Researcher: A binder at this site has to cover a leucine-rich helical surface while accommodating the charged and polar groups around it. The target is an FCD domain-containing protein from Lactobacillus crispatus.

Target sequence: MTLAELKDNYDLRSLLESYALEKNFPNLDPQLANDYGIKFQEILAKHDWQAYLKLDELFHVFLTENTGNPTLQRTIDLLRTQTNRMRYAIVDNDRCMKSSVQEIMDIISAVEKKDILLASNALKKHIKNVYDWEQQFLQK

Starting minibinder, 80 residues: SEEEREALAQFLLDVVAIFEALLDDFPKLGNENLEDIILISDAVAAAFPDAKLTPEEIREKRRILKRVKKRAREVIKARQ

The two are predicted to dock like this:
């Protein structure tokens, strides 16, 4: 995957996942979002990058799963799969996880406040920040 | 490769189909998302020559993307 292809992937992910979150927002249970937050904080405290990556995948599915658009879901799934291997390659994963968990807590906070635009913007910011982490390693 | 060109074609067609299906939802989208749709539509159209698509398919999908971009711009302008 080239640097340009990685950027295009993350730009499209940012758009499609934020849209899917907005469509799915009425279905989100704020208590379940809070439960994810507790798990993310426990994983951060244990410095467990592999557990973080697994929980992150489940959390993204939770945010976007009930849109009623099968093509959208298929395309999001493809984009995540194309980038998953790059995330496993991040060397400074503890700093990345610490930054990422804070971004995830911002999304969870917006879900608890029932603020759809705040949640969508927080998700877009998170996706773009993950791209910035991966871009640094491609440029070595 | 031929396989890569075919996979790219399916991916580009799926993105066009998603954007076309979203048209009725554009008034509900924030301006940042509408601006991203315009930018990505241009990137998708620029990639058509690299994909296994006929000239007729490219013309049809460019027509759809023009309509997508026009609608996104109209919604943004209406908010000014």
């Amino acid at each position: 995957m080239t640097l340009a292809e990685l950027k295009d992937n993350y730009d499209l992910r940012s758009l499609l996942e934020s849209y899917a979150l907005e469509k799915n927002f009425p279905n989100l249970d704020p208590q379940l979002a809070n439960d994810y937050g507790i798990k993310f904080q426990e994983i951060l405290a244990k410095h467990d990058w592999q557990a973080y990556l697994k929980l992150d995948e489940l959390f993204h599915v939770f945010l976007t799963e009930n849109t009623g658009n099968p093509t959208l879901q298929r395309t999001i799934d493809l984009l995540r799969t194309q980038t998953n291997r790059m995330r496993y390659a991040i060397v400074d994963n503890d700093r990345c996880m610490k930054s990422s968990v804070q971004e995830i807590m911002d999304i969870i906070s917006a879900v608890e406040k029932k603020d759809i635009l705040l949640a969508s913007n927080a998700l877009k910011k998170h996706i773009k920040n993950v791209y910035d982490w991966e871009q640094q390693f491609l440029q070595k | 490769s031929e396989e890569e060109r075919e996979a790219l074609a399916q991916f580009l067609l799926d993105v066009v189909a998603i954007f076309e299906a979203l048209l009725d939802d554009f008034p509900k989208l924030g301006n940042e998302n509408l601006e991203d749709i315009i930018l990505i539509s241009d990137a998708v159209a620029a990639a058509f020559p690299d994909a296994k698509l006929t000239p007729e398919e490219i013309r049809e999908k460019r027509r759809i993307l023009k309509r997508v971009k026009k609608r996104a711009r109209e919604v943004i302008k209406a908010r000014q």

Modeller: The binder faces the site with its first two helices and the loop between them. All structures and binding effects here are computed rather than measured, and each mutant is compared with the reference, the best design so far.

Researcher: Is Ile18Met, in the binder's first helix, predicted to be a poorer binder than the start?

Modeller: Yes, poorer. Ile18 nestles among target Leu16, Thr71, Leu72 and Thr75. The longer, more flexible methionine may fit badly there, but the mutant has no reliable placement to confirm that.

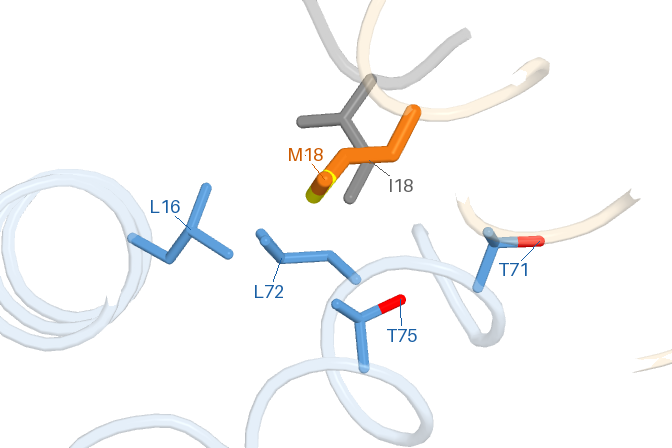
Ile18Met beside target Leu16, Thr71, Leu72 and Thr75, with the old side chain gray, the new one orange and target residues blue. Throughout, dashed lines are the polar contacts of just the one model drawn; a bond that most other predictions lack is treated as absent in the text.

Researcher: True or false: Ile18Thr strengthens predicted binding.

Modeller: False; it gets weaker. The bound arrangement is uncertain. Threonine keeps isoleucine's branching but brings a hydroxyl, which probably suits the target's leucines poorly.

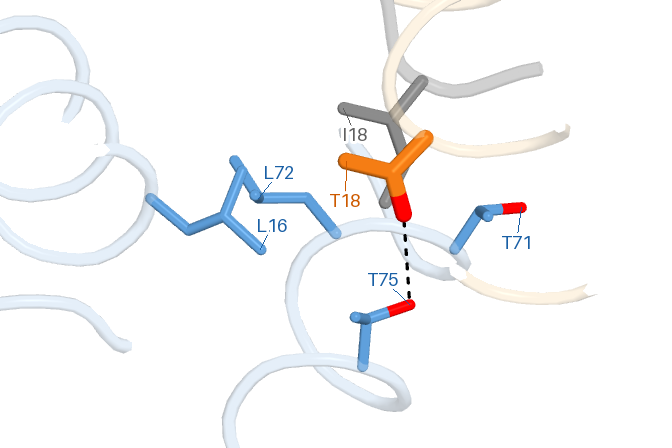
Ile18Thr with target Leu16, Thr71, Leu72 and Thr75.

Researcher: With Ile18His, would you expect a stronger or weaker binder?

Modeller: Weaker, again without a dependable modelled complex. A polar ring plausibly mismatches both the shape and the chemistry of this pocket, and Ile18 stays.

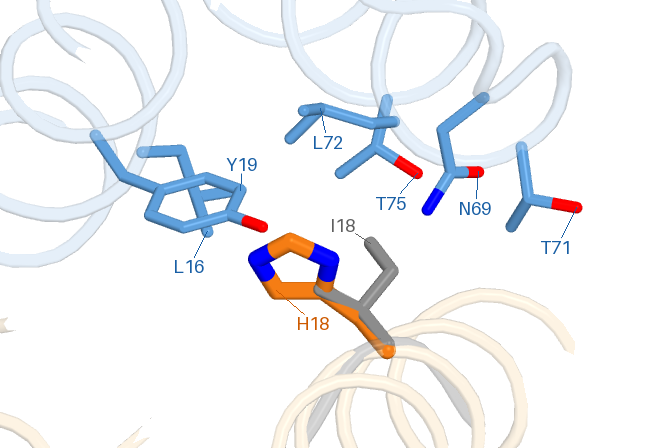
Ile18His laid onto the reference pose, near target Leu16, Tyr19, Asn69, Thr71, Leu72 and Thr75.

Researcher: Is Asp25Ile, late in the first helix, a poorer binder in the predictions?

Modeller: Yes. Asp25 rests against target Tyr19, hydrogen-bonds to it and forms a salt bridge with target Lys23. Isoleucine can make neither polar interaction, though its own contacts are unresolved.

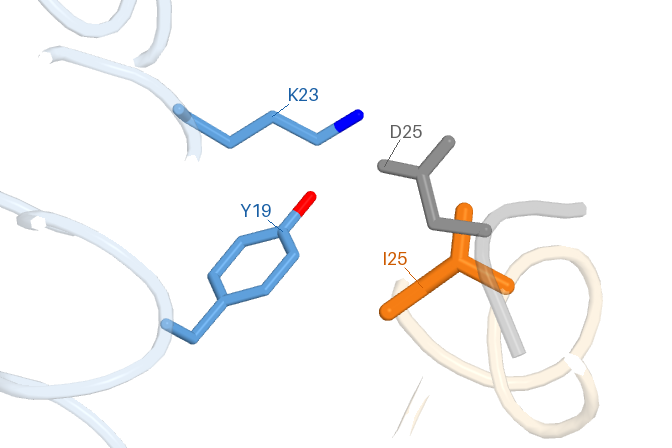
Asp25Ile with target Tyr19 and Lys23.

Researcher: True or false: Asp25Asn improves computed binding.

Modeller: False; binding weakens, and the mutant cannot be placed with confidence. Asparagine has similar size and can hydrogen-bond, so I infer that aspartate's charge matters.

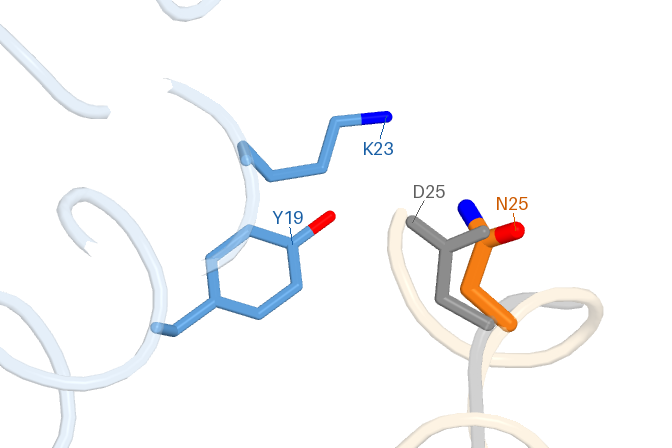
Asp25Asn laid onto the reference pose, beside target Tyr19 and Lys23.

Researcher: Would Ala43Lys, in the second helix, give stronger or weaker predicted binding?

Modeller: Far stronger. Alanine has no steady contact with the target, whereas the long, positive lysine reaches target Asp8. The resulting salt bridge likely explains the gain, and this mutant becomes the reference.

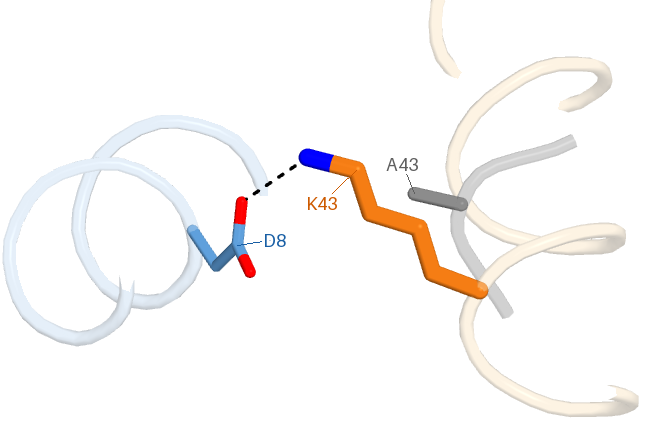
Ala43Lys with target Asp8.

Researcher: Is Ile40Val, a helical turn earlier, expected to bind more poorly than that reference?

Modeller: Yes. Both side chains meet target Leu12, and binder Asp36 even gains contact with target Leu15, so the contacts alone do not explain it. Perhaps the smaller valine buries less nonpolar surface.

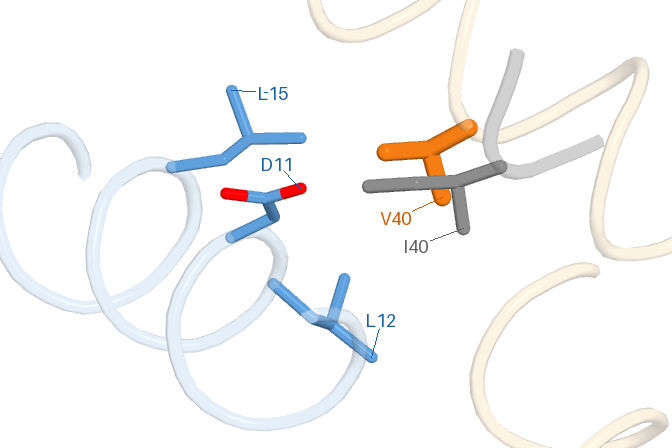
Ile40Val with target Asp11, Leu12 and Leu15.

Researcher: True or false: Asp36Leu, also in the second helix, strengthens modelled binding.

Modeller: True, it improves. In the reference, Asp36 has no persistent partner, while leucine lies against target Asp11 and Leu15. Binder Phe19 also gains contact with target Leu12, and binder Asn33 a hydrogen bond to target Ser18. Covering Leu15 and removing a negative charge near Asp11 could both help. Leu36 is carried forward.

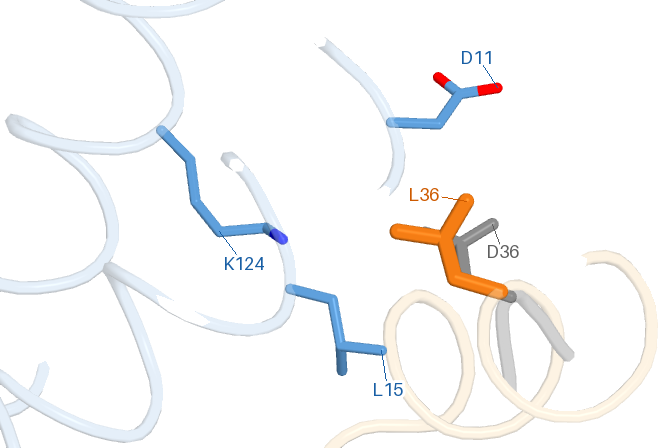
Asp36Leu with target Asp11, Leu15 and Lys124.

Researcher: If Phe19Leu is made in the first helix, is the result stronger or weaker?

Modeller: Neither; predicted binding is comparable. Phenylalanine contacts target Leu12 and Leu15, while leucine only grazes Leu15. New contacts from binder Val15 to target Leu12 and binder Ile40 to target Leu15 may compensate. The reference keeps Phe19.

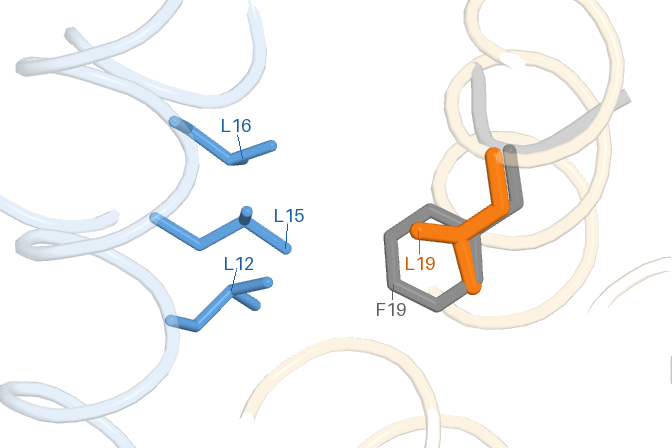
Phe19Leu with target Leu12, Leu15 and Leu16.

Researcher: Is Ala17Glu, in the same helix, a poorer binder?

Modeller: No, it is computed to be equivalent. Alanine makes no lasting contact, and glutamate touches and hydrogen-bonds to target Thr71. That bond may merely replace one with water. Ala17 stays.

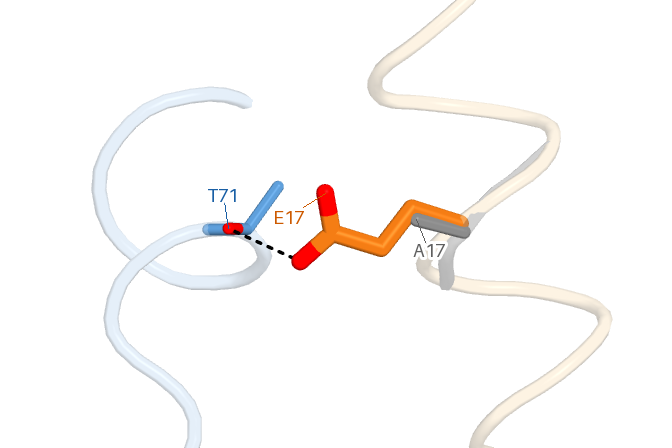
Ala17Glu with target Thr71.

Researcher: True or false: Leu36Lys strengthens predicted binding.

Modeller: False; it gets weaker. Lysine trades leucine's contacts with target Asp11 and Leu15 for a hydrogen bond to target Ser14. Binder Leu29 also loses target Tyr19, and binder Asn33 its bond to target Ser18. Leucine outperforms residues of either charge here, suggesting that nonpolar coverage is what counts.

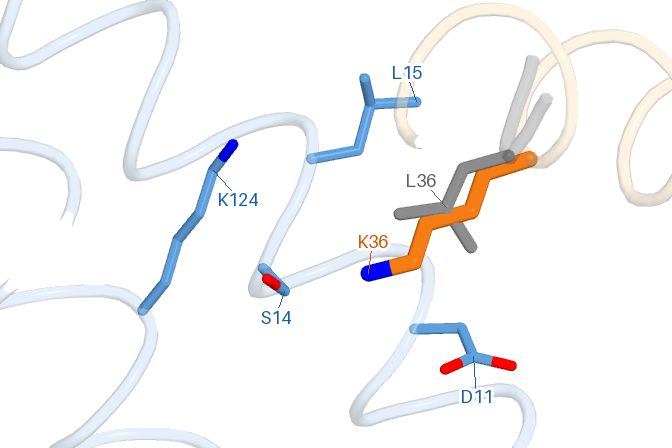
Leu36Lys with target Asp11, Ser14, Leu15 and Lys124.

Researcher: With Lys43 and Leu36 now in the binder, would you expect Ile18Thr to bind more strongly or more weakly?

Modeller: Far more weakly, in the prediction. Threonine still meets target Leu16 and Leu72 and hydrogen-bonds to Thr75, but gives up isoleucine's packing against Thr71 and Thr75. Binder Phe11, Phe19 and Leu29 lose target Leu12, Leu15 and Tyr19, respectively. A polar group here seems to unsettle the wider interface.

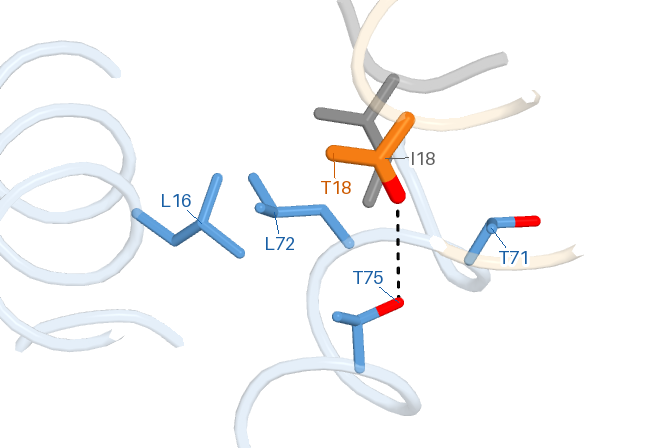
Ile18Thr among target Leu16, Thr71, Leu72 and Thr75.

Researcher: Is Leu22Met, in the first helix, a poorer binder than the reference?

Modeller: No, it is predicted to be better, and becomes the new reference. Both residues lean on target Tyr19, and binder Glu32 gains a salt bridge with target Lys124. Flexible methionine may settle better against the ring, though the contacts leave the cause open.

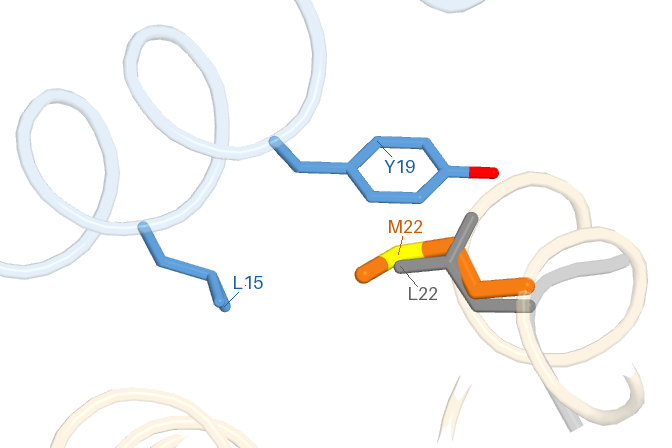
Leu22Met with target Leu15 and Tyr19.

Researcher: True or false: Asn31Asp, early in the second helix, improves modelled binding.

Modeller: False; it is essentially unchanged. Neither residue engages the target steadily, so the added charge presumably has little to act on. Asn31 stays.

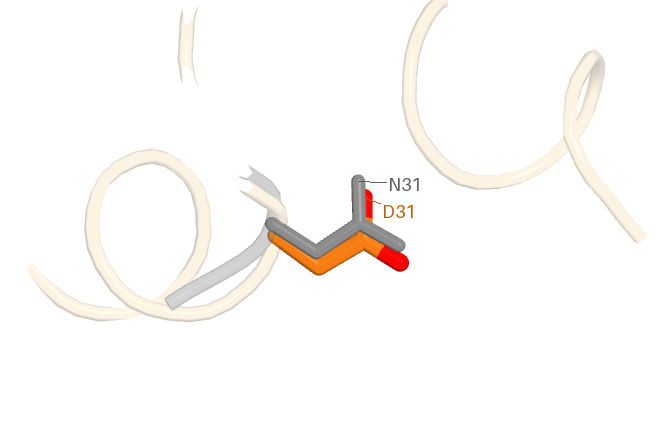
Asn31Asp, with no target residue close enough to be drawn.

Researcher: Would you call Ile18Val a stronger or weaker binder?

Modeller: Neither; it is computed to be comparable. Valine keeps target Thr71 and Leu72 but loses Leu16 and Thr75, and binder Glu32 loses its salt bridge. Valine is shaped much like threonine, which suggests that this position needs a compact, branched hydrocarbon more than it needs every contact. Ile18 is retained.

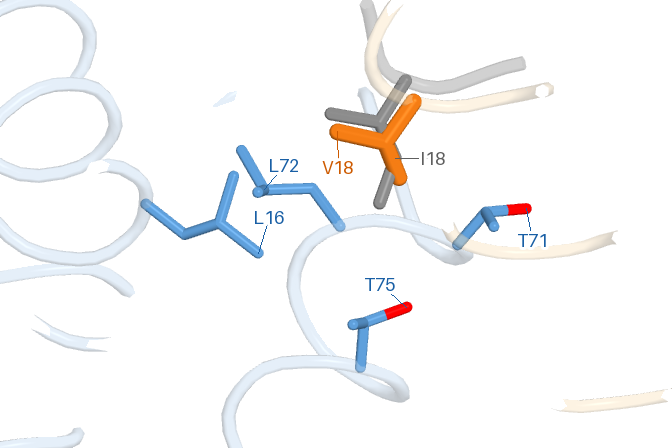
Ile18Val with target Leu16, Thr71, Leu72 and Thr75.

Researcher: Is Asp14Pro, in the first helix, predicted to be a poorer binder?

Modeller: Yes. Asp14 contacts target Thr71 and pairs with Arg74, whereas proline only brushes Thr71 and Thr75. Binder Phe11 exchanges target Leu12 for Gln82, and binder Ile18 loses target Leu16. Lacking a backbone amide hydrogen, proline probably distorts the helix.

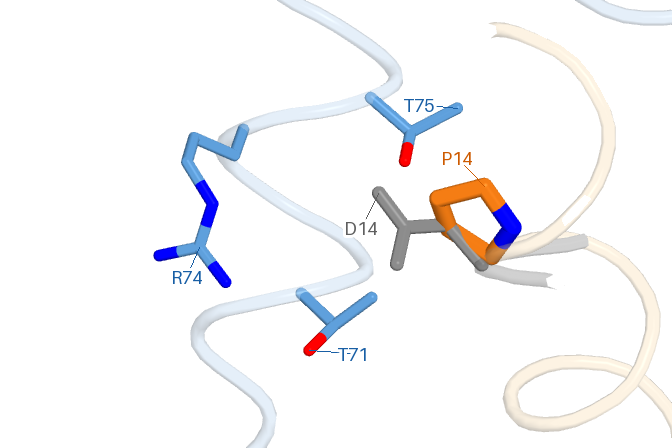
Asp14Pro with target Thr71, Arg74 and Thr75.

Researcher: True or false: Ile37Val, in the second helix, strengthens computed binding.

Modeller: False; it is about the same. Both residues reach target Leu15, so isoleucine's extra carbon appears dispensable here. The reference is unchanged.

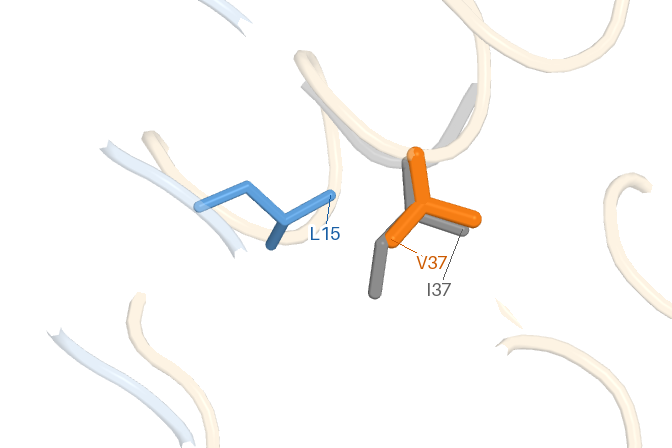
Ile37Val with target Leu15.

Researcher: With Leu29Ile, in the connecting loop, is expected binding stronger or weaker?

Modeller: Neither; it is comparable to before. Either isomer sits against target Tyr19, apparently regardless of where the side chain branches. Leu29 stays.

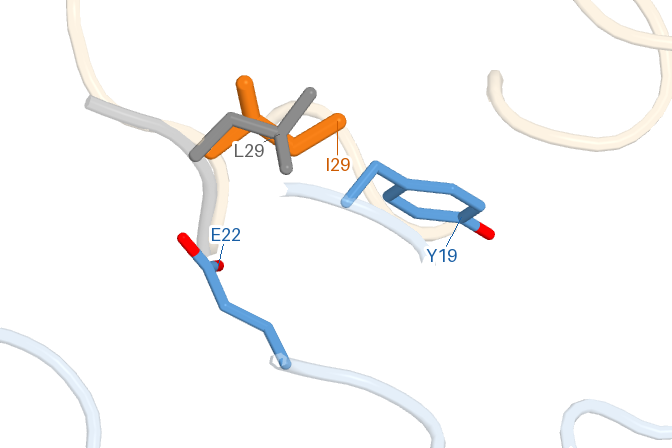
Leu29Ile with target Tyr19 and Glu22.

Researcher: Is Asp14Asn a poorer binder than the reference?

Modeller: No, it is predicted to be equivalent, and Asp14 stays. Asparagine keeps the contact with target Thr71 without the salt bridge to Arg74. That bridge therefore seems expendable, which supports a backbone explanation for proline's effect.

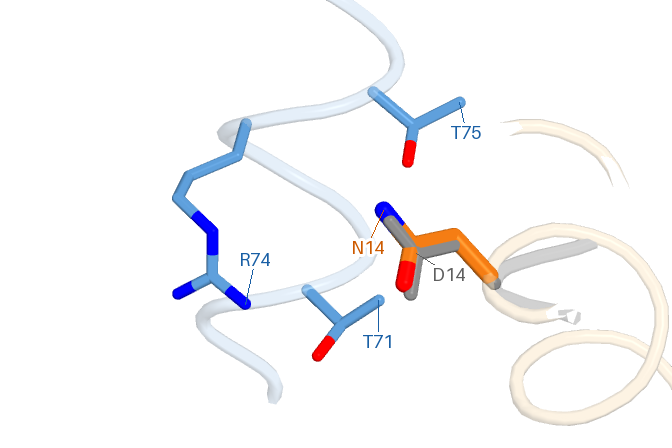
Asp14Asn with target Thr71, Arg74 and Thr75.

Researcher: Which design ranks best overall?

Modeller: The one combining Leu22Met, Asp36Leu and Ala43Lys. It is predicted to bind far better than the start, with a confidently modelled interface.

Its sequence: SEEEREALAQFLLDVVAIFEAMLDDFPKLGNENLELIILISDKVAAAFPDAKLTPEEIREKRRILKRVKKRAREVIKARQ

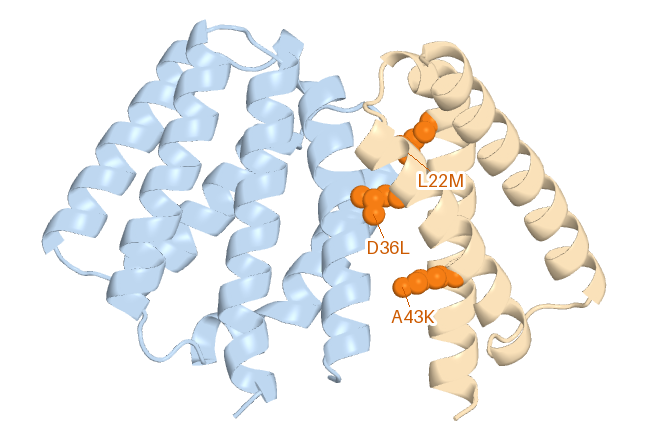
The whole final complex, with the target pale blue, the binder pale orange and side chains that differ from the start as orange spheres.

Researcher: What does this target want from a binder?

Modeller: The predictions favor a nonpolar centre with well-placed charges around it. On the binder's first helix, position 18 suits isoleucine or valine, and Met22 joins the loop's Leu29 against target Tyr19. On the second helix, Leu36 and Ile37 cover target Leu15, while Ile40 covers target Leu12. The charges with the best support are binder Lys43, facing target Asp8, and binder Asp25, facing target Lys23. Binder Phe11, Glu32 and Asn33 also make contacts, but no substitution tests them.

Conservative changes are tolerated at binder positions 14, 19, 29, 31 and 37, and an added hydrogen bond does not guarantee a gain. The predictions argue against methionine or polar residues at 18, losing the charge at 25, placing a charge at 36, shortening Ile40, and putting proline at 14.